Side-chain substitutions in an antibody Fv against an NADPH-dependent FMN reductase-like domain

An asparagine near the end of a helix, flanked by an aspartate and a second asparagine, marks the site studied on this NADPH-dependent FMN reductase-like domain-containing protein. All structures and outcomes were computed, and none rests on a binding measurement.

Target sequence: MKVIGIIGSPRKDGNTTYLMKRVLEVLDNNFETEMIFLKELDINPCEGCHSCVNKGNCIIEDDMQLIFEKLKKSSVILLSSPVYMGGTTSRLRIFMERTWHLRKGQLKNKIASYIVVGRRDLGVAVNEIEEYFSRIKALKLSGIIGYGFEKNDINKDHESLNNVARLSNQILNLYKTKNL

Starting Fv: VH: DVQLQESGPSLVKPSQTLSLTCSVTGDSVSSRSWSWIRKFPGNRLEYMGYVYQWGDIYYNPSLKSRISITRDTSKNQYYLDLNSVTTEDTATYYCANRANWYWGQGTLVTVSA VL: DIVLTQSPATLSVTPGNSVSLSCRASQSVYIQFHWYQQKSHESPRLLIKAADMRESGIPSRFSGSGSGTDFTLSINSVETEDFGMYFCQQADYLPPTFGGGTKLEIK

The predicted pose of the binder on its target:
């Protein structure tokens, strides 16, 4: 039973990273958890080459290759991003597009959710991530949206912190129902 | 195959610092969250604290002024220091991963004059 | 801190009979509720996590149930290897806390 948390934020101490850590802390009581900070990895955009159609895997040899195996072995996938210019970060966008070859059922029925933090107008970023989850055929749970203006603002957002417990419990309950 | 082994003194004098080491094999100390748990005479268990895989630390408030948990990734070890011990700190001390799937064998530490 | 009260403190049973061990929390917990077995001179072993999820390798005669403040560990047809201490734990609220234990012994 594995949970993988993907951090699209460039900041290790930012609001989205803080919320991801809190969710993973709760889930770590029942799951093997791993947090992946995309900024620390050598990941490159999709080149649109379509070599994966014939080969069944992306041919670009970078750190995404390890992430593909971790995704396939996970039971739960959590994506997180601040809102940059109305959408997710470019790094999270790269992650999503590089997993295009995994849309064929390799991630089907995994539990998936999101953590999105910004000042306002978070819906475009949330919709982008939810569309990705539909494309990989995951079981989607409503995630956490948080409103933060500056570093550490999320500590004062009691609703987003209460949603840590809610999301964590929903993940565990859905996992239990799936494995009955 | 993850294995945990506690090491350190079995006897500590009151007012001294109790220092224990947990040696981890079969996994990196930085890839998981790790805890210290103790069992008192009379079967009472206490969760002392833990270090998360990303380095953040939690201490039980009952111990907060006396406890320190650290780790050394180059030695693949993590540590417990408990300051200003009394006879009431006599217990079997366990290291474990935070999810409590893996436990060390435990080490009895007696605090006496 | 959340106090977990286990009852009974000692439970004497003849092998082959079934038993239930109770754990009551001082306030409602969500789902991070676990059961451990500890035999003499051994480390604790996780039996049940999340109230009712049996850990890999644990015999099917062990089962967990309950929610809120009241949790139960059931052992159907107790075997001689099952004698020892049983502890409940909550991990929804910090600090994580354990119950005082129930000793399961041969009658």
């Amino acid at each position: 039973m594995k949970v993988i948390g993907i951090i699209g934020s460039p900041r290790k101490d930012g609001n989205t990273t803080y919320l991801m850590k809190r969710v993973l802390e709760v889930l770590d009581n029942n799951f093997e958890t791993e947090m992946i900070f995309l900024k620390e990895l050598d990941i490159n955009p999709c080149e649109g080459c379509h070599s994966c159609v014939n080969k069944g895997n992306c041919i670009i040899e970078d750190d995404m290759q390890l992430i593909f195996e971790k995704l396939k072995k996970s039971s739960v996938i959590l994506l997180s991003s601040p809102v940059y210019m109305g959408g997710t970060t470019s790094r999270l966008r790269i992650f999503m597009e590089r997993t295009w070859h995994l849309r064929k059922g390799q991630l089907k029925n995994k539990i998936a959710s999101y953590i999105v933090v910004g000042r306002r107008d978070l819906g475009v970023a949330v919709n982008e991530i939810e569309e990705y989850f539909s494309r990989i055929k995951a079981l989607k749970l409503s995630g956490i949206i948080g409103y933060g203006f500056e570093k550490n603002d999320i500590n004062k957002d009691h609703e987003s912190l209460n949603n840590v417990a809610r999301l964590s419990n929903q993940i565990l309950n859905l996992y239990k129902t799936k494995n009955l | 195959d993850v294995q945990l082994q506690e090491s350190g003194p079995s006897l500590v004098k009151p007012s001294q610092t109790l220092s224990l080491t947990c040696s981890v094999t079969g996994d990196s100390v930085s890839s998981r969250s790790w805890s210290w748990i103790r069992k008192f005479p009379g079967n009472r268990l206490e969760y002392m604290g833990y270090v998360y895989q990303w380095g953040d630390i939690y201490y039980n408030p009952s111990l907060k002024s006396r406890i320190s948990i650290t780790r050394d990734t180059s030695k693949n070890q993590y540590y417990l220091d408990l300051n200003s011990v009394t006879t009431e700190d006599t217990a079997t001390y366990y290291c474990a991963n935070r999810a409590n799937w893996y436990w060390g064998q435990g080490t009895l530490v007696t605090v006496s004059a | 801190d959340i106090v977990l009260t286990q009852s009974p403190a000692t439970l004497s049973v003849t092998p082959g009979n079934s038993v239930s061990l109770s754990c009551r929390a001082s306030q409602s917990v969500y789902i991070q509720f676990h059961w451990y077995q500890q035999k003499s001179h051994e480390s604790p072993r996780l039996l049940i996590k999340a109230a009712d999820m049996r850990e890999s390798g644990i015999p099917s005669r062990f089962s967990g149930s309950g929610s809120g403040t009241d949790f139960t560990l059931s052992i159907n047809s107790v075997e001689t290897e099952d004698f020892g201490m049983y502890f409940c734990q909550q991990a929804d609220y910090l600090p994580p806390t354990f119950g005082g234990g129930t000793k399961l012994e041969i009658k």

Heavy- and light-chain residues carry the prefixes H: and L: and are numbered sequentially along each chain; target residues have no prefix. In the starting model, that asparagine, N29, was contacted by L:Q32 and L:A91. The heavy chain covered the helical stretch from K21 to D28 and the adjacent strand, while the light chain reached a second helix bearing N169, L172 and K176. Each mutant was built from, and compared with, the best design so far.

Mutant 1 combined H:W54->I in CDR-H2 with L:A50->I in CDR-L2. The tryptophan had rested against K21, L24, E25 and M35, and the alanine had touched L172 while its backbone hydrogen-bonded to K176. The pair was predicted to impair binding, and no reliable complex was obtained. Isoleucine may have been too small to replace the indole, too bulky to replace the alanine, or both.

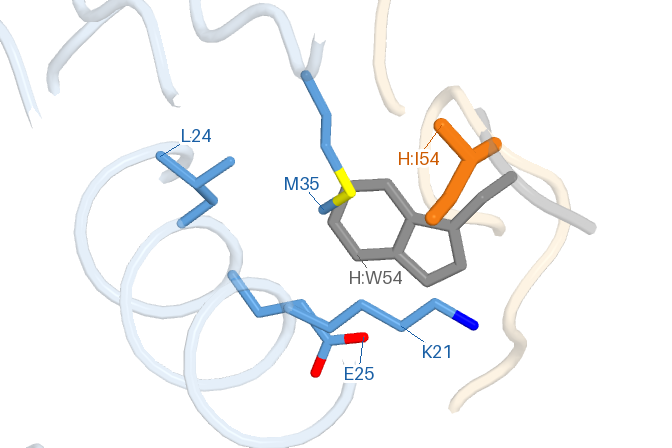
H:W54->I beside K21, L24, E25 and M35, with the old side chain in gray, the new one in orange and target residues in blue. In every panel, a dashed line is a polar contact in that particular model; the description keeps to bonds found in a majority of the models.

Mutant 2 carried H:R32->D in CDR-H1, where arginine formed a salt bridge with E32, and L:I31->R in CDR-L1, where isoleucine contacted L172. It was predicted to bind worse, and its placement was uncertain. An acid facing E32 and a charge beside the nonpolar L172 were both plausible causes.

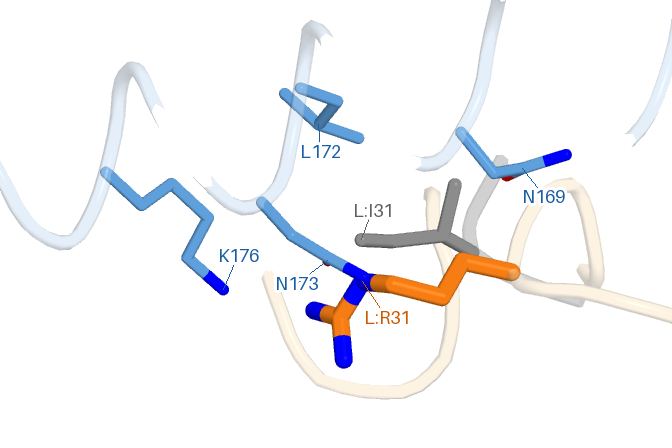
L:I31->R with N169, L172, N173 and K176.

Mutant 3 introduced H:A99->Y in CDR-H3, replacing an alanine that only grazed D28 and N29. Predicted affinity decreased. The complex could not be modelled with confidence, but the space beside these residues may have been too tight for an aromatic ring.

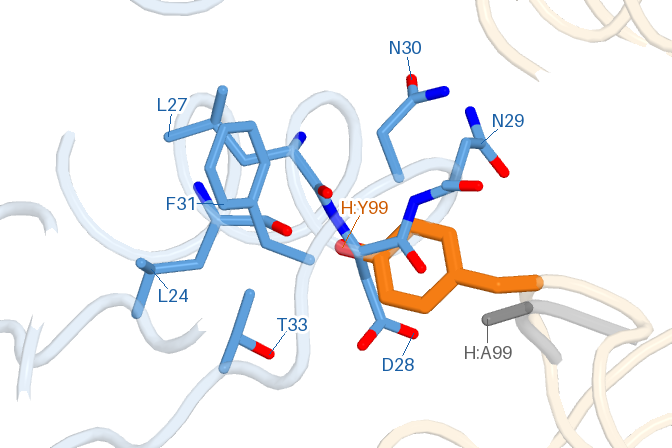
H:A99->Y, laid onto the earlier design's pose, near D28, N29, N30 and F31.

Mutant 4 paired H:Y52->P in CDR-H2 with L:Q32->L in CDR-L1. The tyrosine had lain against E25 and hydrogen-bonded to it; the glutamine had touched N29 and hydrogen-bonded to N30. The mutant scored far below the starting design and gave no dependable binding geometry. Neither new side chain could form hydrogen bonds, and proline may also have distorted CDR-H2.

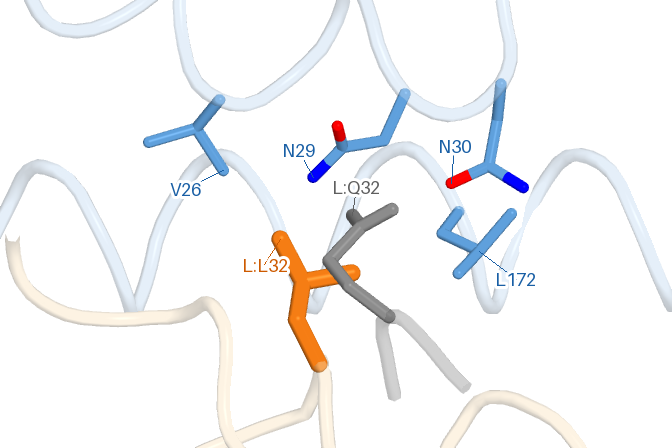
L:Q32->L with V26, N29, N30 and L172.

Mutant 5 made the single substitution L:D92->Q in CDR-L3, where aspartate had no persistent target contact. It was predicted to improve binding greatly and became the best design so far. L:Q92 hydrogen-bonded to N169, as did L:Q32, and L:Y30 gained contact with A165. The longer, neutral amide probably suited N169 because it could both donate and accept hydrogen bonds. The gain came even though H:R98 lost its salt bridge with D28 and its bond to the E25 backbone.

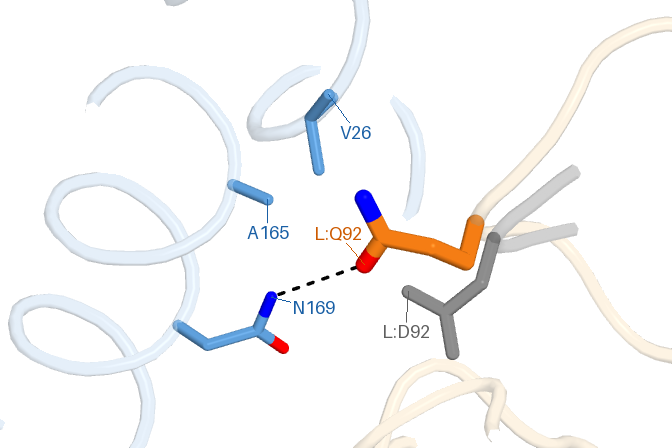
L:D92->Q with V26, A165 and N169.

Mutant 6, built on mutant 5, combined H:Y52->F and H:W54->I. The tyrosine had contacted E25, and the tryptophan had spanned K21, L24, E25 and M35. Predicted affinity decreased sharply. H:F52 now reached K21, E25 and M35, whereas H:I54 shifted to M35 and F37, leaving L24. This rearrangement suggested that a smaller aliphatic group could not cover the patch as the indole did, although the substitutions were not separated.

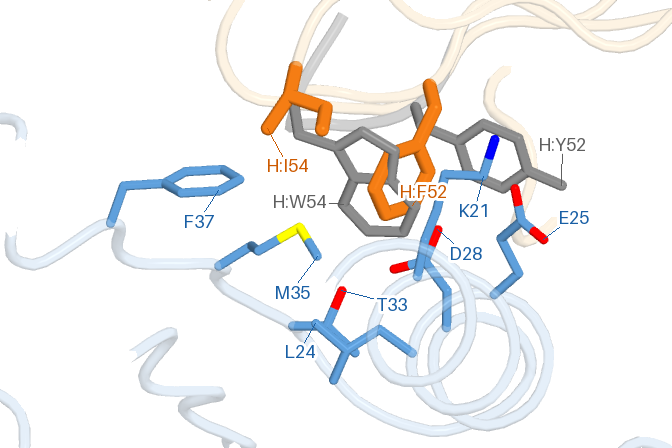
H:W54->I and H:Y52->F with K21, L24, E25, M35 and F37.

Mutant 7 carried H:Y52->A, removing the ring next to E25, and L:D52->K in CDR-L2, reversing the charge that paired with K176. Predicted binding was essentially unchanged, and mutant 5 was retained. H:A52 made no lasting contact, and L:K52 only brushed K176. New hydrogen bonds from H:Y50 to E25, and from H:Q53 and H:R98 to the target backbone, may have compensated. Neither original contact appeared indispensable.

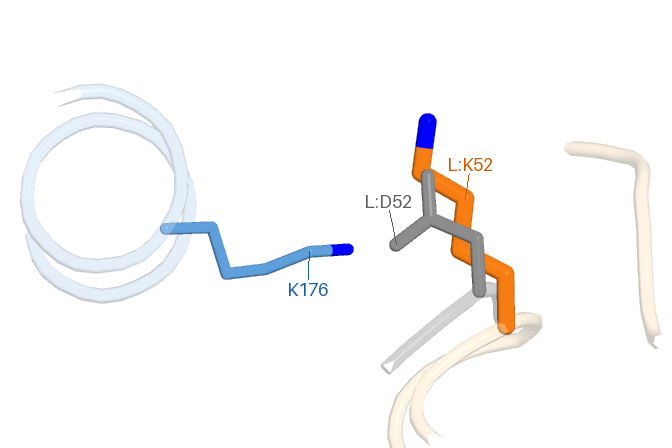
L:D52->K beside K176.

Mutant 8 joined H:Y52->N, again at the E25 contact, with L:I31->V, which shortened the side chain touching L172. It scored below mutant 5. H:N52 did not engage the target, and L:V31 made a backbone hydrogen bond to N169 in place of the L172 contact. Because mutant 7 had tolerated removal of the tyrosine, reduced coverage of L172 was a plausible, though unproven, cause.

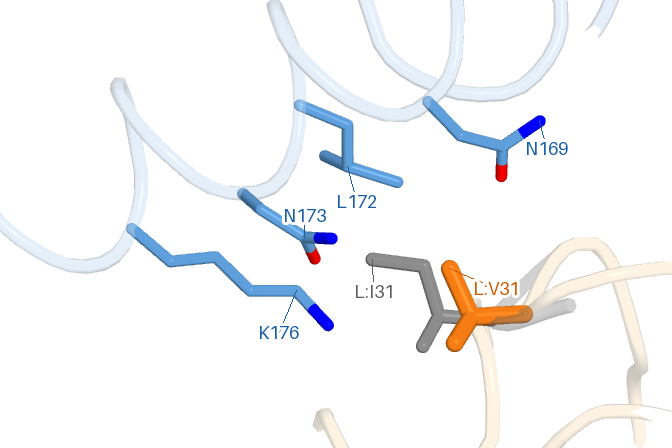
L:I31->V with N169, L172, N173 and K176.

Mutant 9 combined H:Y52->I with L:M53->S in CDR-L2. The tyrosine had contacted E25, and the methionine had lain along Y175 and K176. The mutant was predicted to bind much worse. H:I52 still touched E25, but L:S53 scarcely reached K176, and L:Q32 lost its contacts with N169. Serine probably left nonpolar surface on the second helix uncovered, although the branched isoleucine could also have contributed.

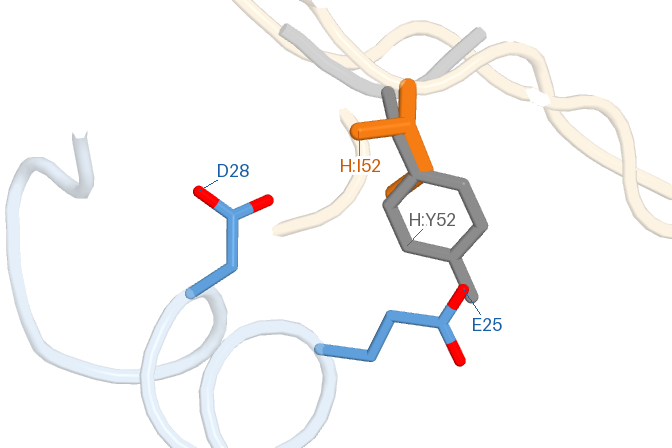
H:Y52->I with E25 and D28.

Mutant 10 contained H:R98->K in CDR-H3 and L:Q32->L. The arginine had touched D28 and hydrogen-bonded to N29; the glutamine had contacted V26 and hydrogen-bonded to N30 and N169. Together they were predicted to impair binding severely. H:K98 kept the arginine's contacts and added a bond to the E25 backbone, whereas L:L32 touched only L172. Loss of the amide linking the two helices was the likelier explanation, consistent with mutant 4.

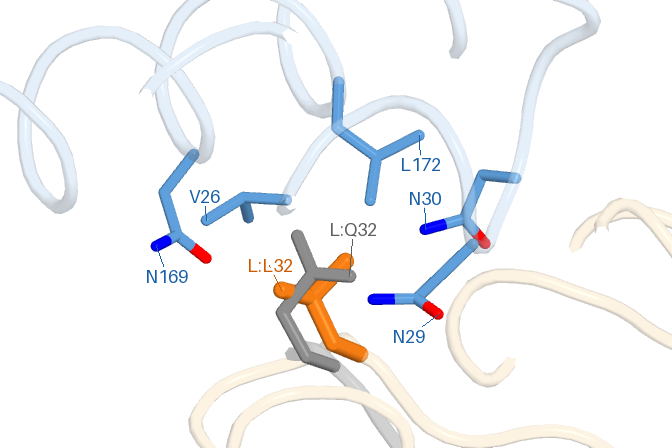
L:Q32->L with V26, N29, N30, N169 and L172.

Mutant 11 paired H:Q53->T, at a CDR-H2 position touching E34, with H:R98->K, at the contact with D28 and N29. Predicted affinity increased, and both substitutions were carried forward in the new best design so far. H:T53 approached T33 only lightly, H:K98 again added the bond to the E25 backbone, and H:A99 settled against N29. Lysine may have fitted this space more easily, but neither substitution could be credited alone. The result further implicated L:Q32->L in mutant 10.

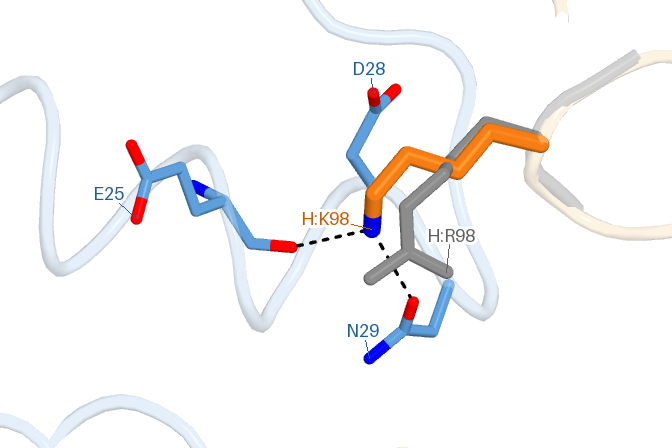
H:R98->K with E25, D28 and N29.

Mutant 12 introduced H:D56->N in CDR-H2, where aspartate formed a salt bridge with K21. It was predicted to bind worse than mutant 11. H:N56 kept a hydrogen bond to K21, and H:A99 lost contact with N29. Since the two side chains are similar in size, the negative charge was probably what mattered.

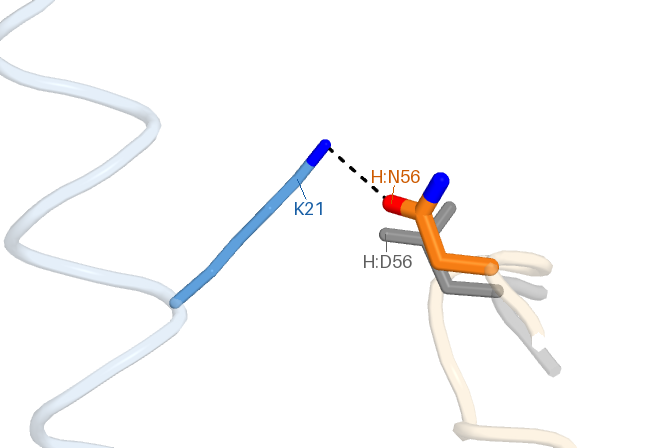
H:D56->N beside K21.

Mutant 13 combined H:A99->P, at a position touching N29, with L:P96->L in CDR-L3, where proline had no regular target contact. The pair was predicted to improve binding, and it replaced mutant 11 as the best design so far. H:P99 contacted N29 and N30, L:L96 reached N29, and L:H34 hydrogen-bonded to the N29 backbone. H:K98 gave up its bond to E25 and formed a salt bridge with D28. The likely benefit was a closer enclosure of N29, with the compact proline fitting where tyrosine apparently had not; the individual contributions were unresolved.

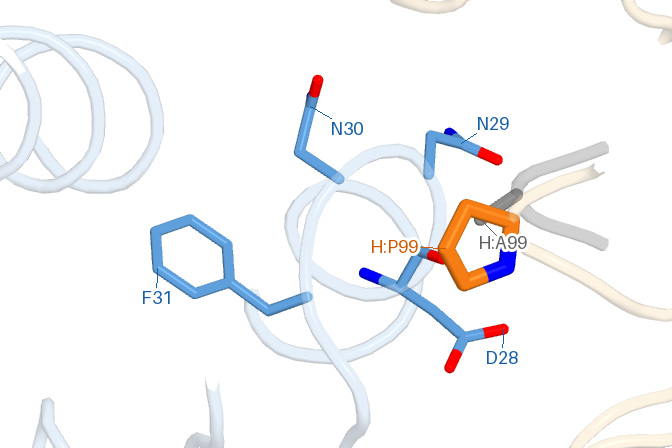
H:A99->P with D28, N29, N30 and F31.

Mutant 14 made the substitution H:W101->E in CDR-H3, where the indole rested against E32. It scored about level with mutant 13 and was not adopted. H:E101 had no stable target contact, suggesting that the tryptophan contributed little and that the acid stayed clear of E32.

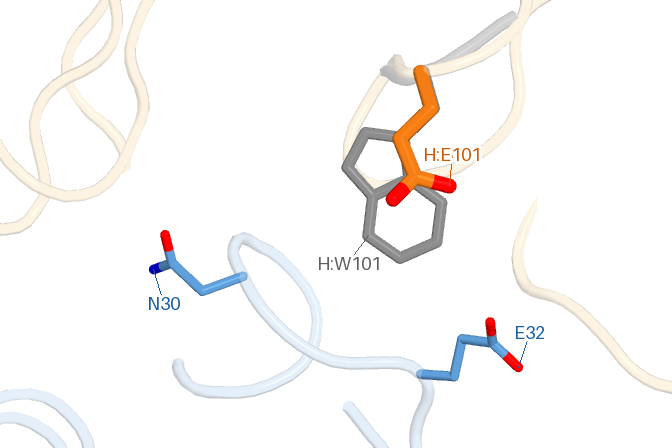
H:W101->E with N30 and E32.

Mutant 15 carried L:I31->Y and L:A50->H. The isoleucine had contacted L172 and N173, and the alanine had touched L172 and bonded to K176 through its backbone. Predicted affinity fell steeply. L:H50 kept that bond and lay against N30, L172 and K176, but L:Y31 only skimmed the helix, while L:Y30 and L:Q32 lost close contact with A165 and V26, respectively. The larger rings may have crowded the region around L172 and displaced CDR-L1.

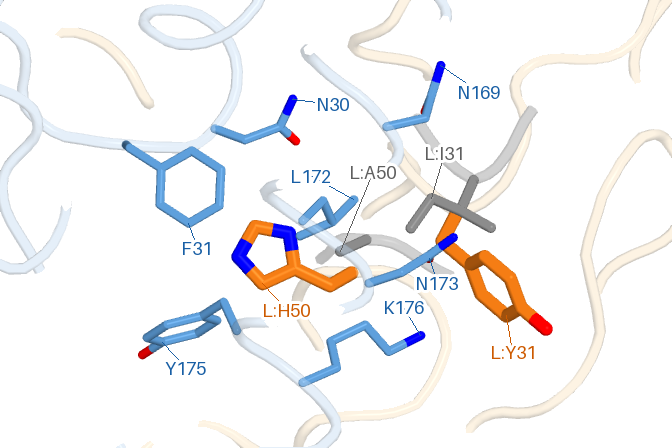
L:A50->H and L:I31->Y with N30, N169, L172, N173 and K176.

Mutant 16 combined H:D56->N, at the salt bridge with K21, and L:I31->V, at the contact with L172 and N173. It scored below mutant 13. H:N56 again retained only a hydrogen bond, L:V31 sat loosely against the helix, and H:P99 and L:L96 both lost contact with N29. Removing the charge had been unfavorable by itself in mutant 12, so any added cost of valine was uncertain.

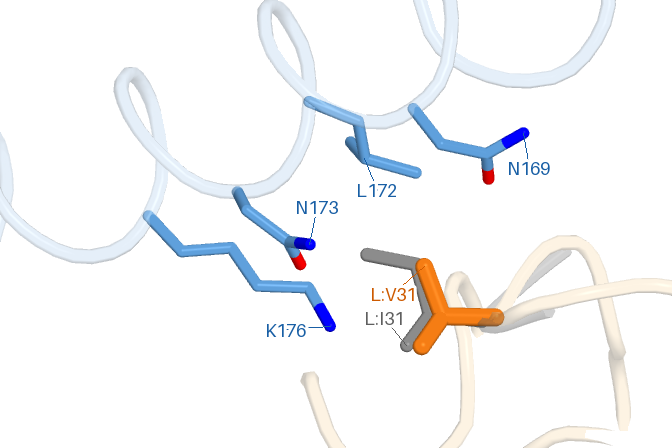
L:I31->V with N169, L172, N173 and K176.

Mutant 17 introduced H:W101->D at the contact with E32. Predicted affinity was about the same, so mutant 13 was kept. H:D101 did not engage the target, and H:P99 lost contact with N30. As with glutamate, the indole appeared dispensable for predicted binding.

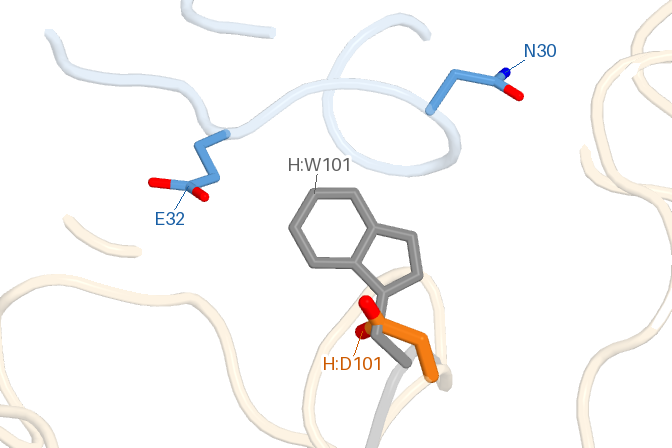
H:W101->D with N30 and E32.

The best design overall was mutant 13, which carried H:Q53->T, H:R98->K, H:A99->P, L:D92->Q and L:P96->L. It was predicted to bind far better than the starting Fv, and its interface was modelled with confidence.

Final Fv: VH: DVQLQESGPSLVKPSQTLSLTCSVTGDSVSSRSWSWIRKFPGNRLEYMGYVYTWGDIYYNPSLKSRISITRDTSKNQYYLDLNSVTTEDTATYYCANKPNWYWGQGTLVTVSA VL: DIVLTQSPATLSVTPGNSVSLSCRASQSVYIQFHWYQQKSHESPRLLIKAADMRESGIPSRFSGSGSGTDFTLSINSVETEDFGMYFCQQAQYLPLTFGGGTKLEIK

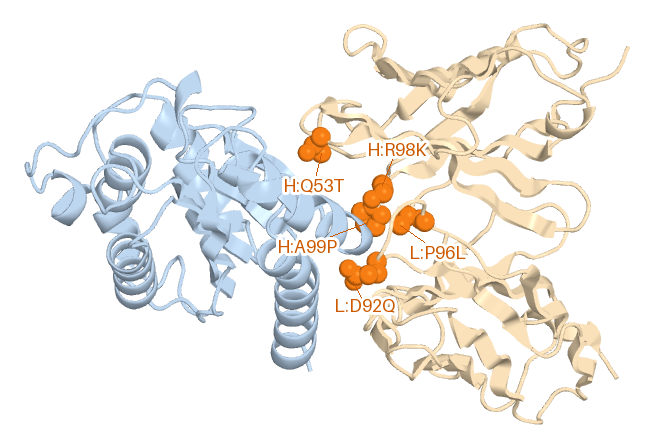
The final complex, with the target in pale blue, the binder in pale orange and side chains that differ from the start as orange spheres.

Overall, the predictions favored neutral amides facing the target's asparagines: L:Q92 at N169, the only gain traced to a single substitution, and L:Q32 bridging N30 and N169. They also favored enclosing N29 with the nonpolar H:P99 and L:L96, alongside H:K98 paired with D28, although these arrived in paired substitutions. K21 was best met by an acid at H:D56. Evidence from combined substitutions further supported a broad aromatic at H:W54 over L24 and M35, the aliphatic L:I31 and small L:A50 at L172, and a long nonpolar side chain at L:M53 along Y175 and K176.

The predictions disfavored tyrosine at H:99, leucine at L:32, asparagine at H:56 and combinations that added bulk around L172. Reversing the charge of H:R32, opposite E32, was also suspect, though never tested alone. H:W101 tolerated acidic replacements, and H:Y52 and L:D52 could be exchanged together for alanine and lysine, but other replacements of H:Y52 appeared only in mutants predicted to bind worse.